Mutations in a minibinder against a Dictyobacter DinB-like protein

A loop-borne tryptophan is the landmark of this site on the DinB-like domain-containing protein from Dictyobacter. The site also includes helices bearing histidines and a loop carrying a phenylalanine. All structures and binding outcomes here were computed, with no measured affinities behind them.

Target sequence: MLTTLEHVQAILSTTPERWQRLVSTLPADLLSRQPAPGEWSALGCLQHILNAERALFPVRVHSFLDGQNFTDFDPQQRIEDADLQTPEQQVAAFTRYRQENLTMIAQLKEKDLQRTVQHPKLGTVCLAQMLRTWAAHDLNHTVQAERALMQPFIVDCGPWHTFFKDHEVDGAQA

Starting binder, the first lead: MRRQTRESYEEMLRQLAEIDDSFEVLIRSGNAEEIPNSQLVQYVRAGLLSEEELAGYFVFAGRPEEAARRVARRARR

Modelled complex:
């Protein structure tokens, strides 16, 4: 039976290759297409997980290891934007951060997963919960990206469209 | 019921960011105005964002104010 740590590592290991395939194969207009006004394109989802991989999750893992409680959100603490990058460059950057983060996760011990800190809103949280959240976040935005890609196809699939109605984004246009 | 000010808008964003890691990332990257409509629907359904706060968000984010009504309708379904 695999541990929580092994399951999280397995899930997180799949994401770079999924995005590498999408970005290298799909035309840019499909990747950049918003599925509805006010919703993210697949590339928007990629940019979001890249920022989280760079500046959110590894920082929070270190808070558990250092015994440092989470503090109230500080809006002055910014993630520095890189210059506009191509989708290929964004995937390459995400892959590098993921490799560094998987190396860090592989060094965690079972006792580390039980470490707790205080979250200002959620109360006592443990590292195992944060690692599960990381994997869930990864998958959530992957699903969001796939749903964005899906819209032009399910709109135009004629008599089959009723089988995909649960995946329609509200306000989607062909 | 208080009119939205810049300070109350920023406080609302701070409170949302403390609840949802995805929106902490979004705000920290300088993209506070880009919260997806589908996520705003979830916040309204959960009672974390009132319809008045939602309307204020669209105003301060520089997004079409009529879209706030569409989001509110989706949240009621």
């Amino acid at each position: 039976m695999l541990t929580t740590l092994e399951h999280v590592q397995a899930i997180l290991s799949t994401t770079p290759e999924r995005w590498q395939r999408l970005v290298s194969t799909l035309p840019a207009d499909l990747l950049s297409r918003q599925p509805a006004p006010g919703e993210w394109s697949a590339l928007g989802c990629l940019q979001h997980i890249l920022n989280a991989e760079r500046a959110l999750f590894p920082v929070r893992v270190h808070s558990f290891l250092d015994g440092q409680n989470f503090t109230d959100f500080d809006p002055q603490q910014r993630i520095e934007d890189a210059d506009l990058q191509t989708p290929e460059q964004q995937v390459a950057a995400f892959t590098r951060y993921r490799q560094e983060n998987l190396t860090m996760i592989a060094q965690l011990k079972e006792k580390d997963l039980q470490r707790t800190v205080q979250h200002p809103k959620l109360g006592t949280v443990c590292l195992a919960q944060m690692l599960r959240t990381w994997a869930a976040h990864d998958l959530n935005h992957t699903v969001q990206a796939e749903r964005a890609l899906m819209q032009p196809f399910i709109v135009d699939c004629g008599p089959w469209h009723t089988f995909f109605k649960d995946h329609e984004v509200d306000g989607a246009q062909a | 019921m208080r009119r939205q000010t810049r300070e109350s808008y920023e406080e609302m964003l701070r409170q949302l960011a403390e609840i949802d890691d995805s929106f902490e990332v979004l705000i920290r990257s300088g993209n506070a105005e880009e919260i997806p409509n589908s996520q705003l629907v979830q916040y309204v359904r959960a009672g974390l964002l009132s319809e008045e706060e939602l309307a204020g968000y669209f105003v301060f984010a520089g997004r079409p104010e009529e879209a706030a009504r569409r989001v509110a309708r989706r949240a009621r379904r």

Each mutant was built on the current lead and compared with it. Mutations always refer to the binder.

1. The mutant p.Met12Ala/p.Glu18Asp/p.Asn37Ala was predicted to bind far worse, and could not be placed reliably. In helix 1, Met12 had no stable contact, while Glu18 lay against target Lys121, near the like-charged Asp72. Asn37, in helix 3, had hydrogen-bonded to the backbone of target Pro37 and Gly38. Losing its amide may have mattered.

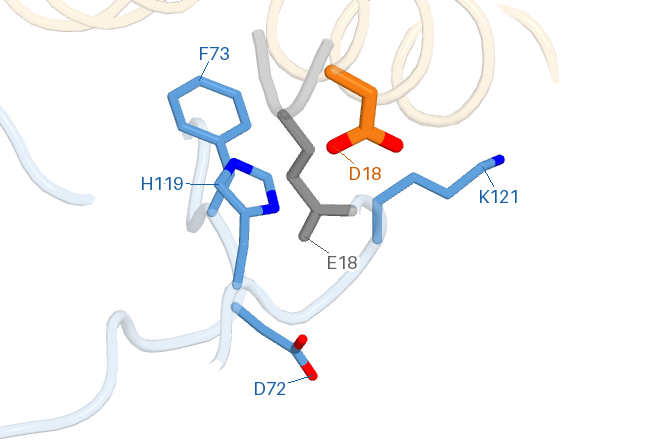
The p.Glu18Asp mutation near target Asp72 and Lys121, with the old side chain gray, the new one orange and target residues blue. In every panel, a dashed line is a polar contact in that particular model; the text follows the consensus of the predictions, so the two can differ.

2. With p.Ile27Val/p.Asn37Val, the predicted effect was strongly negative. Ile27 in helix 2 had rested on target Phe73, and valine is shorter. At position 37, valine offered no side-chain hydrogen bond to target Pro37. No dependable complex emerged to separate these possibilities.

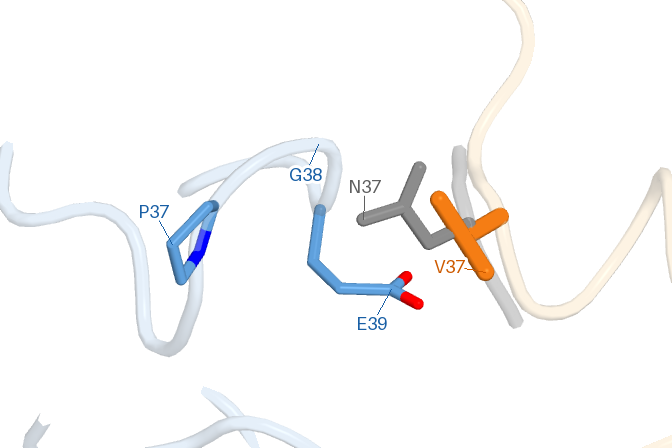
The p.Asn37Val mutation beside target Pro37, Gly38 and Glu39.

3. The pair p.Arg14Gln/p.Arg28Lys ranked far lower, with an uncertain pose. Arg14 in helix 1 had touched target Pro75. Arg28 in helix 2 had lain along target Phe73, Gln77 and Ile79, hydrogen-bonding to Gln77 and, through its backbone, to Ile79. Lysine kept the charge but perhaps could not replace the flat guanidinium group.

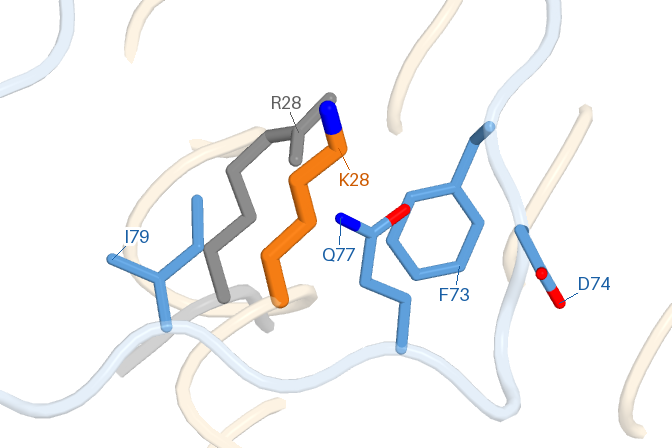
The p.Arg28Lys mutation with target Phe73, Gln77 and Ile79.

4. Two helix 2 mutations, p.Glu24Leu/p.Ser29Asn, gave much weaker predicted binding and no trustworthy arrangement. Glu24 had formed a salt bridge with target Arg60 and leaned on Phe73, whereas Ser29 only grazed target Asn51 and Ile79. Leucine cannot pair with arginine, a plausible cost.

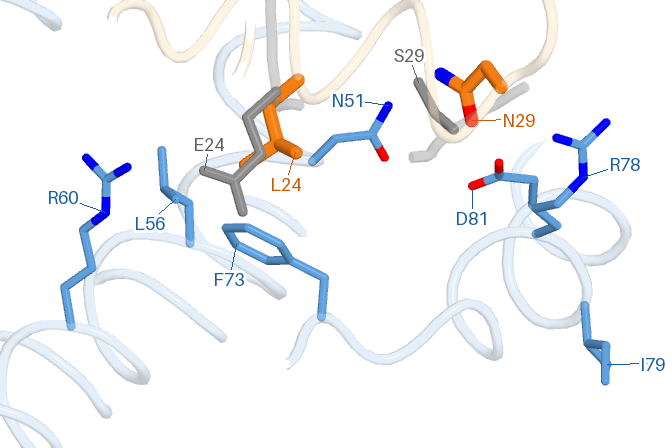
The p.Glu24Leu/p.Ser29Asn mutations among target Asn51, Arg60, Phe73 and Ile79.

5. For p.Arg14Gly/p.Ser22His/p.Gly30Asp, the ranking dropped steeply and the binder's position became unclear. Glycine removed the side chain touching target Pro75 and could have loosened helix 1. Ser22 in helix 2 had just reached target His48 and His137, where another ring might be crowded. The loop residue Gly30 had only brushed target Arg78.

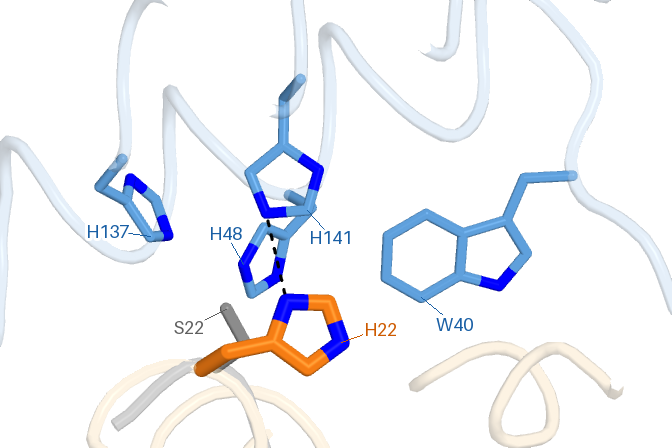
The p.Ser22His mutation facing target His48, His137 and His141.

6. The mutant p.Ala17Val/p.Ser38Asn was predicted to bind much more weakly. Ala17 in helix 1 had sat against target Phe73, and Ser38 in helix 3 had hydrogen-bonded to target Glu39 through side chain and backbone. Either larger replacement might have fitted poorly, but the model was too uncertain to tell.

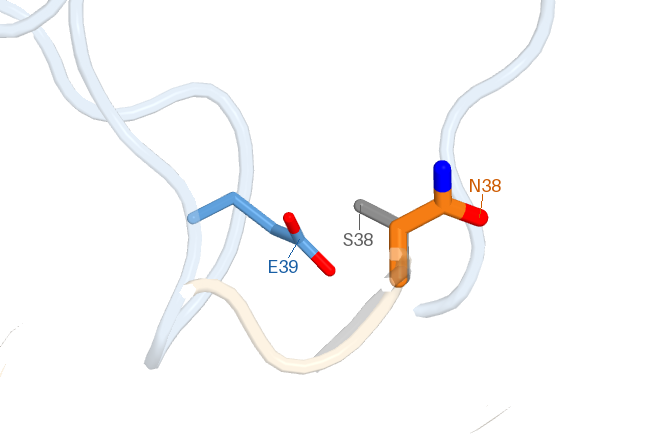
The p.Ser38Asn mutation next to target Glu39.

7. Although chemically conservative, p.Glu24Asp/p.Ile35Val ranked far lower and yielded no convincing complex. The loop residue Ile35 had scarcely met target Gly38. Aspartate kept the charge at position 24, so the bridge to target Arg60 may need glutamate's reach, though valine could also have disturbed the loop.

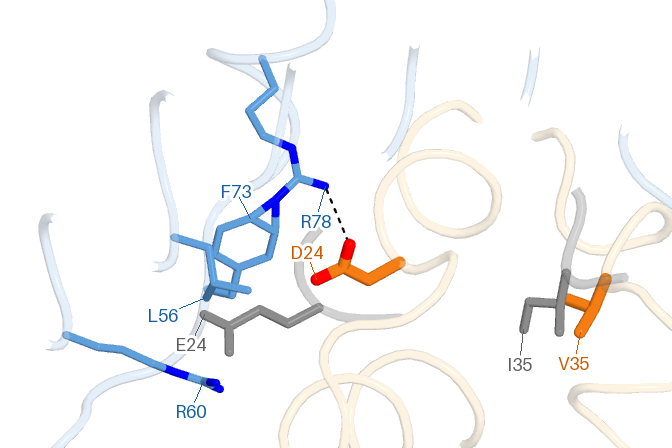
The p.Glu24Asp/p.Ile35Val mutations with target Leu56, Arg60, Phe73 and Arg78.

8. The predicted effect of p.Asp21Ala/p.Glu34Asp was heavily negative, leaving the pose unresolved. Asp21 in helix 2 had touched target Leu56 and formed a salt bridge with Arg60. The loop residue Glu34 bonded to target Trp40 through its backbone, which aspartate retains, making the loss of Asp21 the likelier cause.

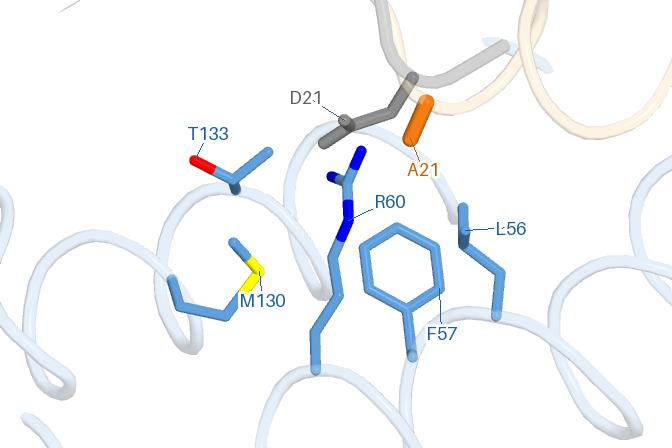
The p.Asp21Ala mutation near target Leu56 and Arg60.

9. Combining p.Glu24Ile/p.Ser38Asn led to far worse predicted binding, with no reliable placement. Isoleucine could not bridge to target Arg60, and asparagine again replaced the serine bonded to target Glu39. Neither position had been changed alone, so their contributions stayed entangled.

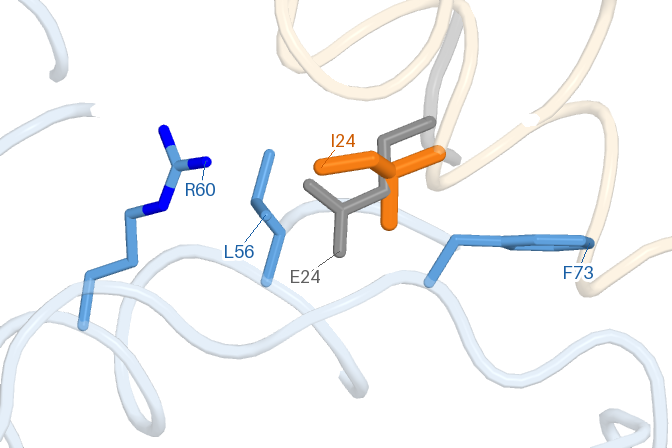
The p.Glu24Ile mutation beside target Leu56, Arg60 and Phe73.

10. The triple mutant p.Arg28Gln/p.Pro36Ala/p.Arg74Lys ranked far lower. Gln28 kept target Phe73 and Ile79 but lost Gln77. Ala36, in a loop, touched target Glu39 and Trp40 as proline had. In helix 5, Lys74 still touched target Asp170 but lacked arginine's salt bridges to it and Glu39. A new contact between binder Ile27 and target Pro75 apparently could not compensate.

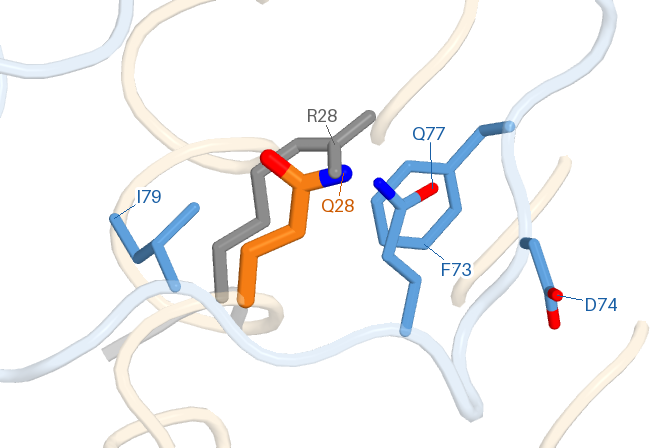
The p.Arg28Gln mutation with target Phe73, Gln77 and Ile79.

11. The mutant p.Glu18Leu/p.Ser22Asp/p.Ser29Thr was predicted to bind more tightly and became the current lead. Where serine had hardly made contact, Asp22 hydrogen-bonded to target His48, His137 and His141, suggesting that a compact carboxylate suits these clustered donors. Leu18 removed the like charge near target Asp72 and traded contact with Lys121 for nonpolar packing on Pro120. Thr29 settled against target Asn51, while binder Arg28 lost its packing on target Gln77. Any of the mutations could have contributed to the gain.

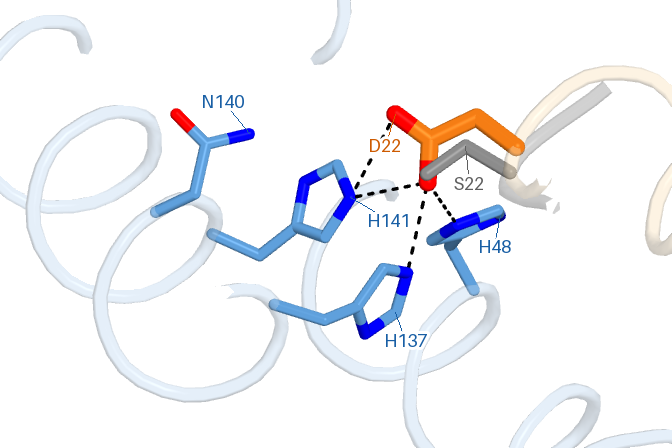
The p.Ser22Asp mutation among target His48, His137, Asn140 and His141.

12. Against this lead, p.Arg14Glu/p.Arg28Asn/p.Arg63Trp ranked far lower and had no credible pose. Arg14 had only skimmed target Phe73 and Pro75, and the loop residue Arg63 target Gly38. Arg28 had still covered target Phe73 and made its backbone bond to Ile79. Asparagine may have been too short there, and the overall charge also shifted considerably.

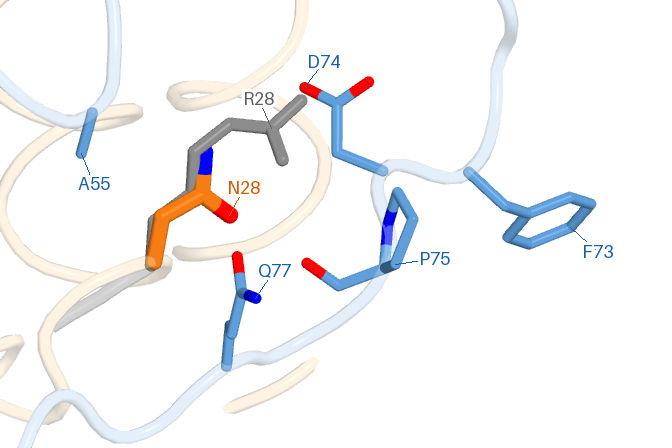
The p.Arg28Asn mutation near target Phe73, Pro75 and Gln77.

13. With p.Ile19Leu/p.Asn31Pro, predicted binding was much worse. Leu19 in helix 1 packed against target Lys121 and Leu122, where isoleucine had merely grazed Lys121. Pro31 lost asparagine's faint loop contacts with target Asn51 and Asp81. Binder Leu18 and Thr29 even gained hydrogen bonds, to target His119 and Asn51 respectively. The contacts did not explain the drop, though proline may have strained the loop.

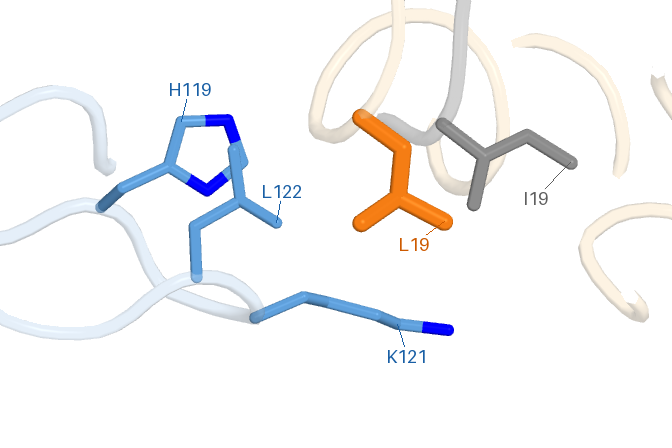
The p.Ile19Leu mutation beside target His119, Lys121 and Leu122.

14. For p.Ile19Lys/p.Glu34Met/p.Pro36Gln, the predicted effect was sharply negative. Lys19 found no stable partner, and Met34 kept the backbone bond to target Trp40. Gln36 stayed on target Trp40, added contact with Glu39, and hydrogen-bonded to Gln144 and the Trp40 backbone. However, the binder shifted and its Arg28 lost the backbone bond to target Ile79, so the local gains may have cost the wider fit.

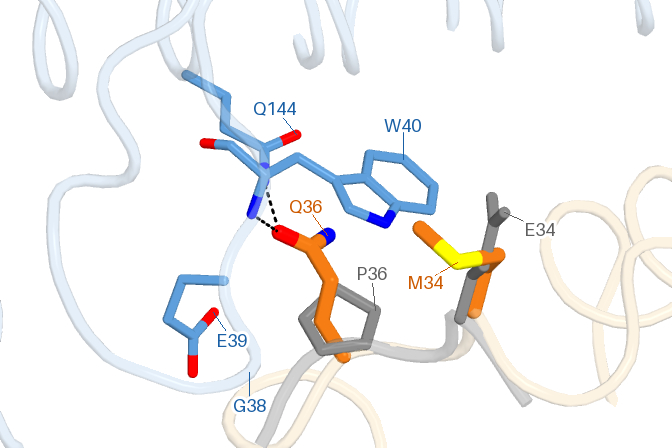
The p.Pro36Gln/p.Glu34Met mutations around target Glu39, Trp40 and Gln144.

15. The pair p.Ile27Val/p.Glu34Gln ranked higher and was carried forward. Val27 rested on target Pro75, whereas isoleucine had rested on Phe73. Gln34 preserved the backbone bond to target Trp40 while shedding a negative charge, possibly helpful near target Glu39. These modest changes did not reveal which mutation mattered.

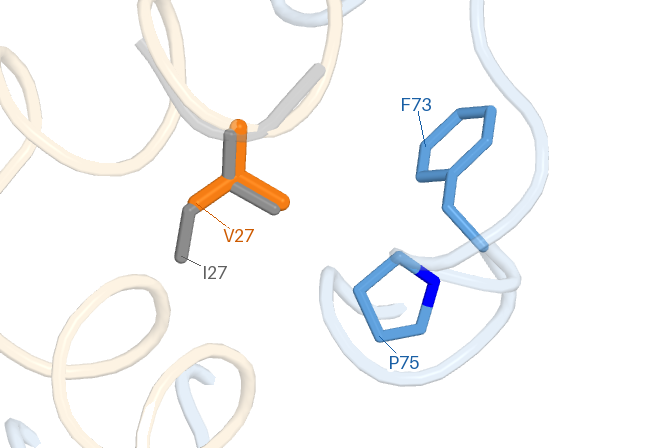
The p.Ile27Val mutation with target Phe73 and Pro75.

16. The mutant p.Asn31Arg/p.Asn37Val was predicted to bind worse. Arg31 replaced asparagine's hydrogen bond to target Asp81 with a salt bridge and also bonded to target Gln47. Val37 retained the packing and backbone bond with target Gly38 but lost the bond to Pro37. That loss may have outweighed the new bridge, consistent with the earlier mutants lacking Asn37.

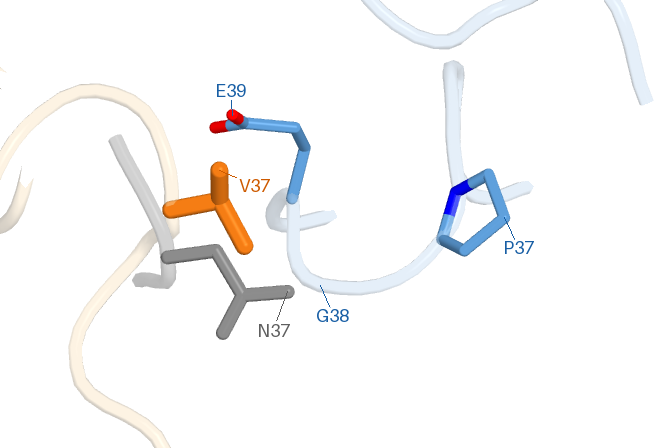
The p.Asn37Val mutation against target Pro37, Gly38 and Glu39.

The best design was mutant 15, carrying p.Glu18Leu/p.Ser22Asp/p.Ile27Val/p.Ser29Thr/p.Glu34Gln. It ranked far higher than the start, with a confidently modelled interface.

Final sequence: MRRQTRESYEEMLRQLALIDDDFEVLVRTGNAEQIPNSQLVQYVRAGLLSEEELAGYFVFAGRPEEAARRVARRARR

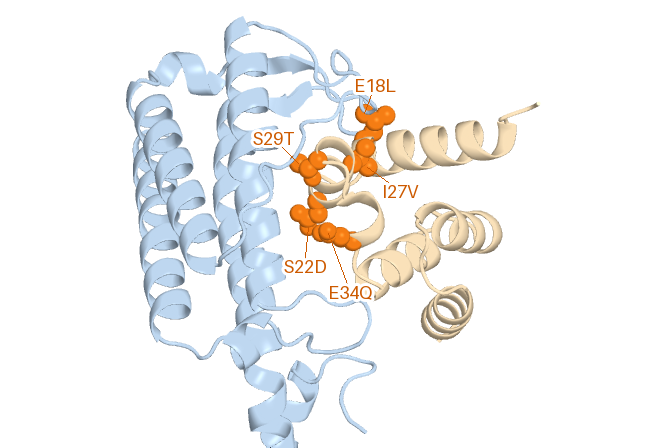
The final complex, with the target pale blue, the binder pale orange and side chains differing from the start as orange spheres.

Because mutations always came in groups, preferences at single positions remain inferences. The predictions favored an acidic face on binder helix 2, with Asp22 meeting the target's histidines and Asp21 and Glu24 pairing with target Arg60. Nonpolar side chains flanked it: Leu18 on target Pro120, Val25 on Ala52 and Leu56, Leu26 on Trp40, and Val27 on Pro75. Binder Arg28 supplied a long side chain over target Phe73, and Thr29 a compact one against Asn51. Binder Gln34, Pro36, Asn37 and Ser38 held the target's Trp40 loop, largely through backbone hydrogen bonds, while binder Arg74 and Arg77 paired with target Asp170.

The predictions argued against removing or shortening the acids facing Arg60, replacing binder Arg28, Asn37 or Ser38, and putting proline at position 31. Extra contacts alone were a poor guide, since several mutants gained them and still ranked lower.